Student: The target is 3-dehydroquinate dehydratase from Rhodobacterales.

Target sequence: MFAFFTAPGRGAGDALLAEVADMLTARGVRVRGVVQCNFEYDPARRCHMDLRILGSDHLVRISQERGIHAKGCRLDTQGLAEAVFHVDSGLAAGETDLVIVNKFGKQECDGEGFRDVIARALLEDIPVLTSCGPGHRAGLLEFSGGLATELPADAAQIVDWCVEQAALARQP

Starting minibinder: MLRKVVRFAARNSDAREGLRHVAKMLRRQGNIPSRDVEKAIEKYDEEGFEKFLEYLRKNLRGLSEEEIEEVLRLMDELVREVEQ

Predicted complex (target, then binder):
């Protein structure tokens, strides 16, 4: 099944998903996908977005390197495509109980990013957990066709859902 | 819920993949054994959609006749939507 949550504040969703991924892994759940790595905040380093490929030690930079006067964060679409490829390849290898995608955002609403990976996981009866900001909620609901469940932004409740869904998915 | 799953599959897969997904959902609900899901897909691959449906009709369990007809109708709808 497909679930999402909305966490208030920048980076709160990333932190919550990283915590959930660690808790699930500690319980023996075979988690694949990505979480965003948030290094300690540094105002001088305006745009470093890295994805950790779950199930490995691999990090993929998905932000563009920009000059000292650049404003805002720009997505490196080639980096994102690389991360998508790694997750998709991991799913093809099998032995996946649950997929985490760091967020269902603009790329996914536009039909890109992790959208196809999410669909593939769901079609193979692998539960998917993601975060979603308010501005992308309508796109997520449209994509899911009413199959998405909203969860509270609470680690224990999210982990309980994930464990239950992973157990159901493993039944022959 | 079955109708929503069928629509999602139709939008995100080819006919074979979608039919397999719906059949696996029926397995999870206890309406068909795992072995028969695989056999149904084998029938689809070798003999086509009509033989897949015939196999499911014979092997679906725990459903009324009306419920079986609805399942088969939704699978037919899935294939039609994918192939349009």
């Amino acid at each position: 099944m497909f679930a999402f949550f909305t966490a208030p504040g920048r980076g709160a969703g990333d932190a919550l998903l990283a915590e959930v991924a660690d808790m699930l892994t500690a319980r023996g759940v075979r988690v694949r996908g990505v979480v965003q790595c948030n290094f300690e905040y540094d105002p001088a380093r305006r745009c470093h977005m890295d994805l950790r490929i779950l199930g490995s030690d691999h990090l993929v930079r998905i932000s563009q390197e920009r000059g000292i006067h650049a404003k805002g964060c720009r997505l490196d679409t080639q980096g994102l495509a690389e991360a998508v490829f790694h997750v998709d390849s991991g799913l093809a290898a099998g032995e996946t109980d649950l997929v985490i995608v760091n967020k269902f955002g603009k790329q996914e609403c536009d039909g890109e990013g992790f959208r196809d990976v999410i669909a593939r996981a769901l079609l193979e009866d692998i539960p998917v957990l993601t975060s979603c900001g308010p501005g992308h909620r309508a796109g997520l609901l449209e994509f899911s066709g009413g199959l998405a469940t909203e969860l509270p932004a609470d680690a224990a409740q999210i982990v309980d859902w994930c464990v239950e869904q992973a157990a159901l998915a493993r039944q022959p | 819920m079955l109708r929503k799953v069928v629509r999602f599959a139709a939008r995100n897969s080819d006919a074979r993949e979608g039919l397999r997904h719906v059949a696996k959902m029926l397995r999870r609900q206890g309406n068909i054994p795992s072995r028969d899901v695989e056999k149904a897909i084998e029938k689809y691959d070798e003999e086509g959609f009509e033989k897949f449906l015939e196999y499911l009709r014979k092997n679906l369990r725990g459903l009324s006749e009306e419920e079986i007809e609805e399942v088969l109708r939704l699978m037919d709808e899935l294939v039609r939507e994918v192939e349009q």

Tutor: All structures and binding effects here are computational predictions, not experimental measurements.

Student: What does F8->I/H21->Q do to the binder in round one?

Tutor: It comes out far behind in the prediction. F8, on binder helix 1, fills a largely hydrophobic patch of target A119, L122, L123, F143, S144 and L147. H21, on helix 2, touches target L123 and hydrogen-bonds to its backbone. The variant has no reliable placement, so neither edit can be singled out.

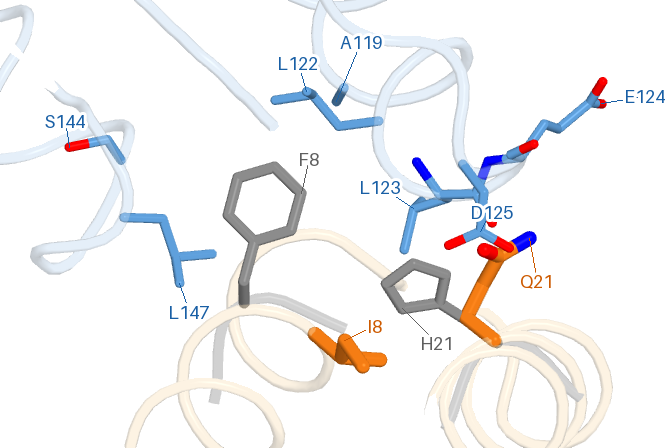
F8->I/H21->Q overlaid on the earlier pose near target A119, L122, L123 and L147, with old side chains gray, new ones orange and target residues blue. The close-ups each come from a single predicted structure, whose polar contacts are dashed; the discussion ignores those that don't recur across predictions.

Student: And F8->H/H21->L?

Tutor: Predicted affinity falls sharply, again without a dependable pose. Histidine keeps a ring at position 8, but a smaller, more polar one, which may suit that patch poorly.

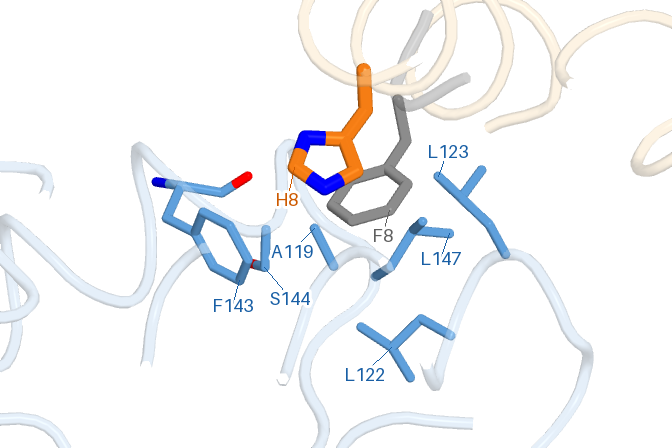
F8->H overlaid on the earlier pose beside target A119, L122, L123, F143 and L147.

Student: What about R27->L/R28->E on helix 2?

Tutor: That is computed to be highly unfavorable. In the parent sequence, R27 rests against target P172 and R28 hydrogen-bonds to the target's L168 backbone. The variant's pose is uncertain, but losing two positive charges and adding a negative one near target D125 could be costly.

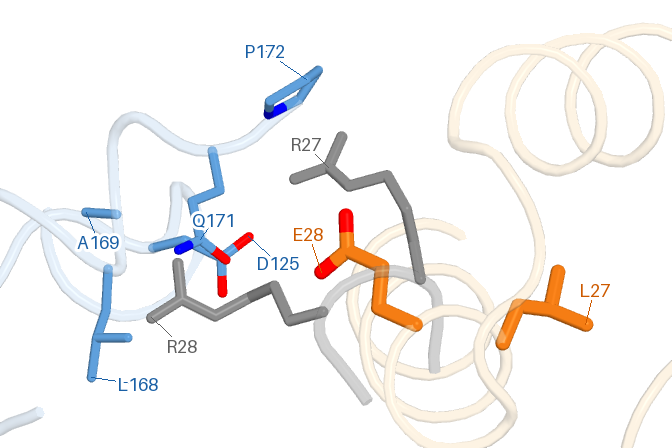
R27->L/R28->E overlaid on the earlier pose near target D125, L168 and P172.

Student: How does E17->K/H21->M fare?

Tutor: Predicted affinity rises greatly, making this the parent sequence. Position 17 only grazes target L123 either way. M21 gives up histidine's hydrogen bond but lies against both target L122 and L123, plausibly a better match for a flexible, nonpolar side chain. Binder R7 and S13 also gain contacts, while K24 loses its salt bridge to target D125 and R27 leaves P172. Neither edit can take sole credit.

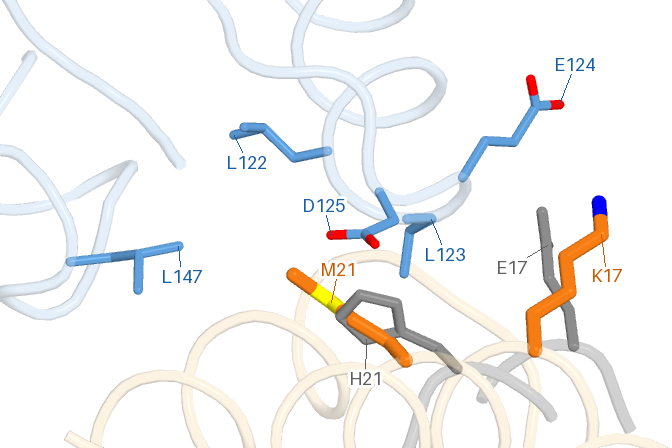
E17->K/H21->M near target L122 and L123.

Student: Next, A9->L/R11->N on helix 1?

Tutor: It is expected to be a much weaker binder. A9 only brushes target L123, and R11 hydrogen-bonds to the target's E142 backbone. With no trustworthy pose for the variant, the cause is unclear.

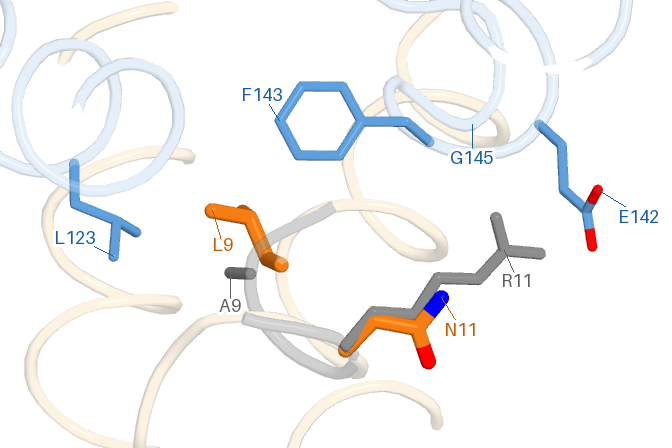
A9->L/R11->N near target L123 and E142.

Student: What happens with S13->T/R28->H?

Tutor: It scores far below the parent sequence in the prediction. Loop position 13 still touches target L123. R28 now touches target M1, L168 and A169, hydrogen-bonds to Q165 and forms a salt bridge with D125. Histidine manages only hydrogen bonds to D125 and the L168 backbone, perhaps lacking the reach and charge. Binder R27 and S34 lose backbone hydrogen bonds too.

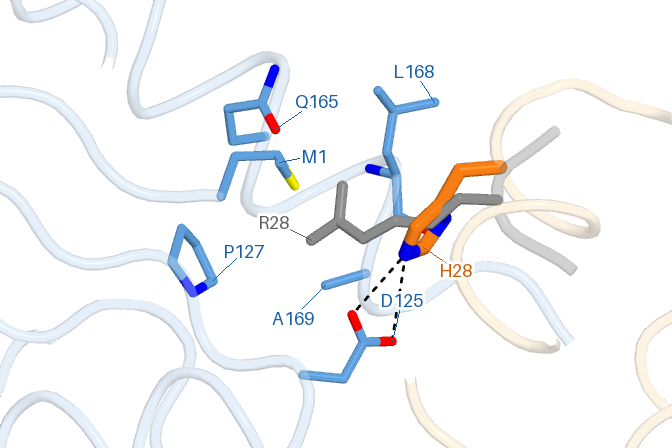
R28->H among target M1, D125, Q165, L168 and A169.

Student: And R11->A/S34->K?

Tutor: This comes out ahead in the prediction and becomes the parent sequence. A11 loses the bond to target E142. On helix 3, K34 keeps serine's contact with target P172 but not its bond to the Q171 backbone. Binder K24 gains a bond to the target's E124 backbone, yet the contacts don't clearly explain the improvement.

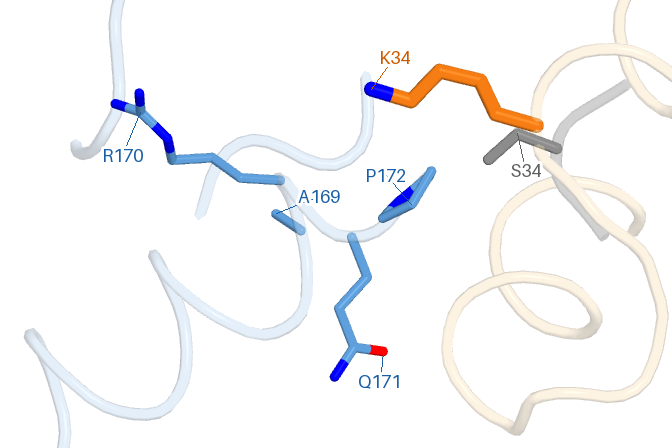
S34->K beside target Q171 and P172.

Student: What if K34->E reverses that charge?

Tutor: Predicted affinity holds about level, so K34 stays. Glutamate also leans on target P172, suggesting that charge matters little here. Binder K24 loses its bond to target E124, and R28 its contact with target M1.

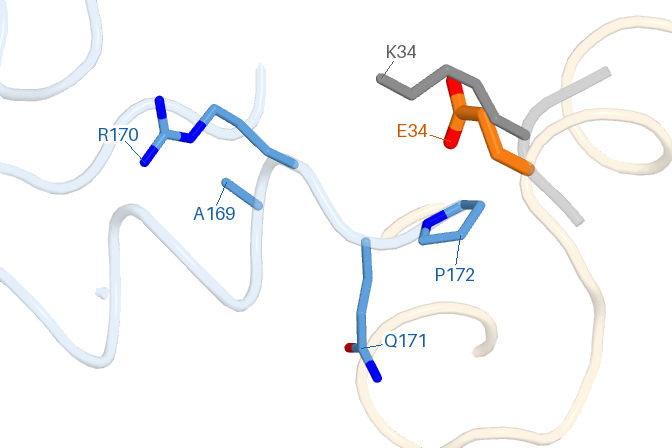
K34->E beside target P172.

Student: How about K24->N on helix 2?

Tutor: It is computed to be favorable and is carried forward. The shorter, neutral asparagine still touches target D125 but drops the E124 backbone bond, and binder F8 loses contact with target L123. The gain belongs to this edit, though these contacts don't reveal why.

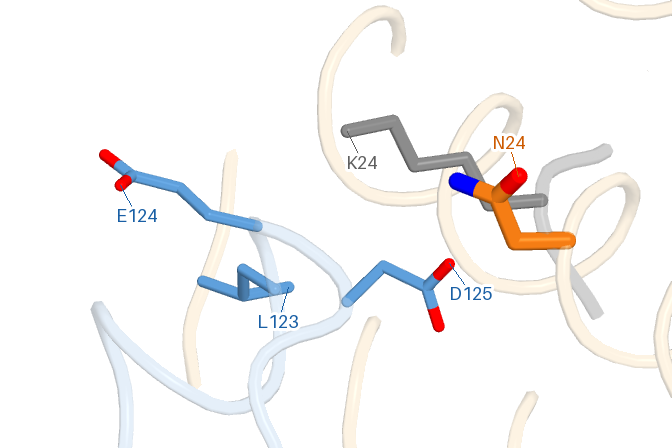
K24->N near target E124 and D125.

Student: What does F8->I/N12->A give?

Tutor: Predicted affinity falls steeply, and no pose is convincing. The edits remove F8's ring from the hydrophobic patch and shorten N12, which touches target A119. All three variants replacing F8 fare badly, suggesting that its broad, nonpolar ring matters, although each carries a second edit.

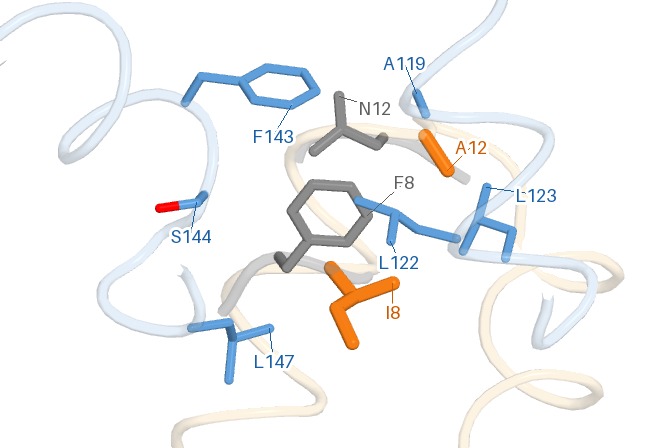
F8->I/N12->A near target A119, L122, F143 and L147.

Student: And S13->P in the loop?

Tutor: It comes out behind in the prediction. Proline loses serine's steady contact with target L123. Binder N12 shifts from target A119 to L123, and K4 leaves target L147, so the rigid proline may be reshaping the loop.

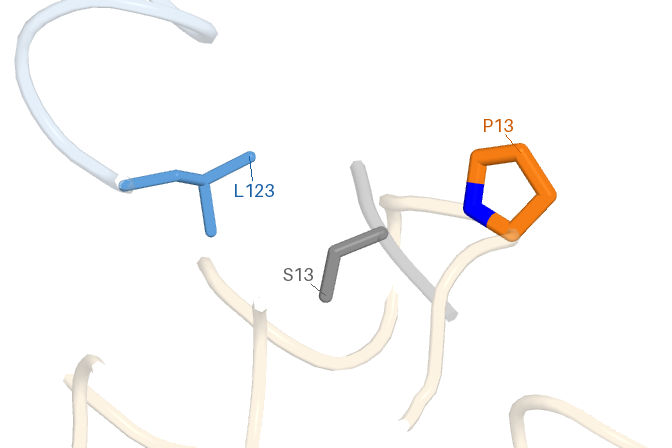
S13->P near target L123.

Student: What does R27->F do?

Tutor: It is computed to be strongly unfavorable. R27 by now forms a salt bridge with target D125 and hydrogen-bonds to the backbones of L168, A169 and Q171, around the end of a target helix. Phenylalanine can do neither and merely touches Q171. Binder K34 picks up a salt bridge to D125, apparently without compensating.

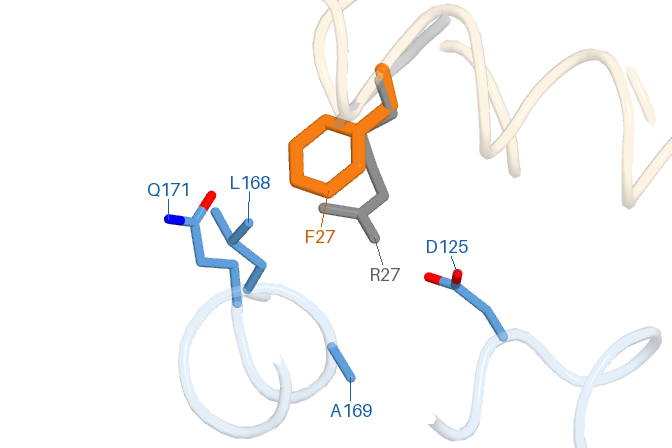
R27->F near target D125, L168, A169 and Q171.

Student: And K4->M/R27->Y?

Tutor: A much weaker binder is expected. On helix 1, K4 lies along target G146 and L147, while methionine keeps only G146. Tyrosine hydrogen-bonds to target Q171 and the L168 backbone, but lacks arginine's salt bridge and its bond to A169.

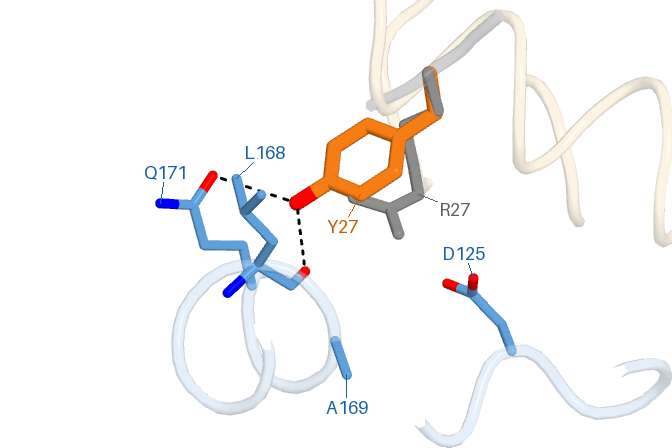
R27->Y near target D125, L168, A169 and Q171.

Student: How does K4->R/R28->N compare?

Tutor: Predicted affinity falls. R4 keeps both of lysine's contacts and adds a bond to the target's G146 backbone. N28 replaces the salt bridge to target D125 with a hydrogen bond and loses Q165 and A169. That seems the likelier cost, though binder R7 also leaves target G145.

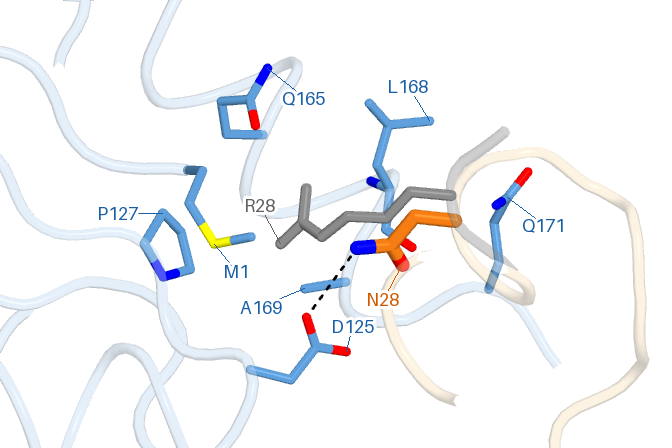
R28->N near target D125, Q165 and A169.

Student: What about M1->I/R27->Y?

Tutor: It scores well below the parent sequence in the prediction. The binder's M1 touches the target's M1, whereas isoleucine only skims target L147. Y27 again bonds to target L168 and Q171 without a salt bridge, consistent with this site preferring arginine.

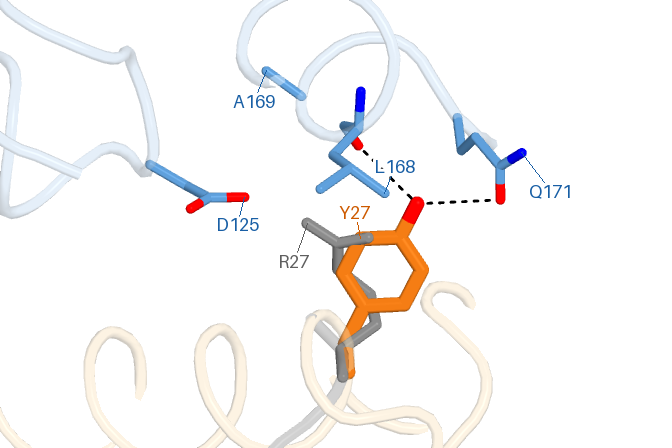
R27->Y beside target D125, L168, A169 and Q171.

Student: And R28->W/K34->Y?

Tutor: It comes out far behind in the prediction, and in a different pose. W28 leaves target D125, Q165 and A169 for D88, D116, V117 and R120, while Y34 trades target P172 for A81. The bulky rings may fit the original site poorly.

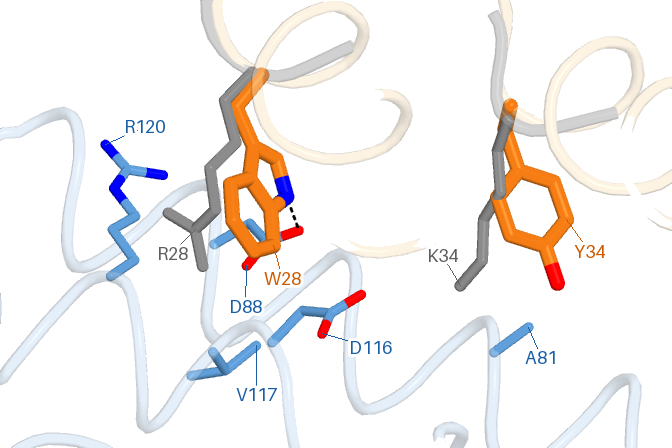
R28->W/K34->Y near target A81, D88, D116, V117 and R120, with the old binder overlaid on the new pose.

Student: Which design is best overall?

Tutor: The one from round nine, carrying R11->A/E17->K/H21->M/K24->N/S34->K. It has a confidently modelled interface and is expected to bind far more strongly than the start.

Final sequence: MLRKVVRFAAANSDARKGLRMVANMLRRQGNIPKRDVEKAIEKYDEEGFEKFLEYLRKNLRGLSEEEIEEVLRLMDELVREVEQ

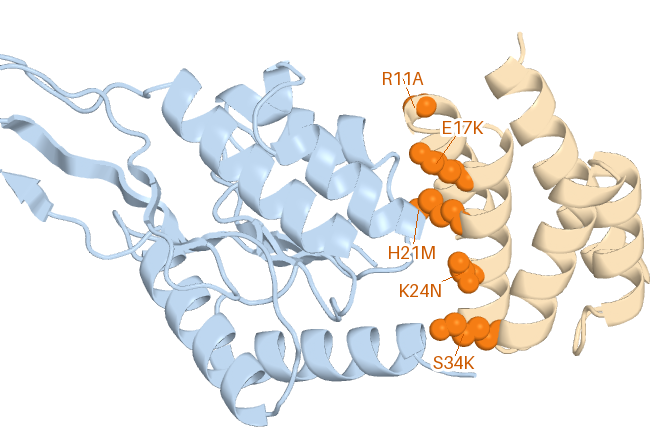
The final complex, with the target pale blue, the binder pale orange and side chains differing from the start as orange spheres.

Student: What does this target want from a binder?

Tutor: The predictions favor nonpolar packing beside a charged network. Binder F8 supplies a large hydrophobic ring against target A119, L122, F143 and L147, while M21 covers L122 and L123. Binder R27 and R28 supply long, positive side chains that pair with target D125, R27 also bonding to the backbone around A169 and R28 to Q165. The evidence is cleanest for R27, since edits at 8, 21 and 28 always come in pairs.

Around these, the predictions favor asparagine over lysine at binder position 24, and accept alanine at 11 and either charge at 34. They disfavor proline at 13, aromatic rings at 27, and every tested variant that gives up F8 or either of the two arginines.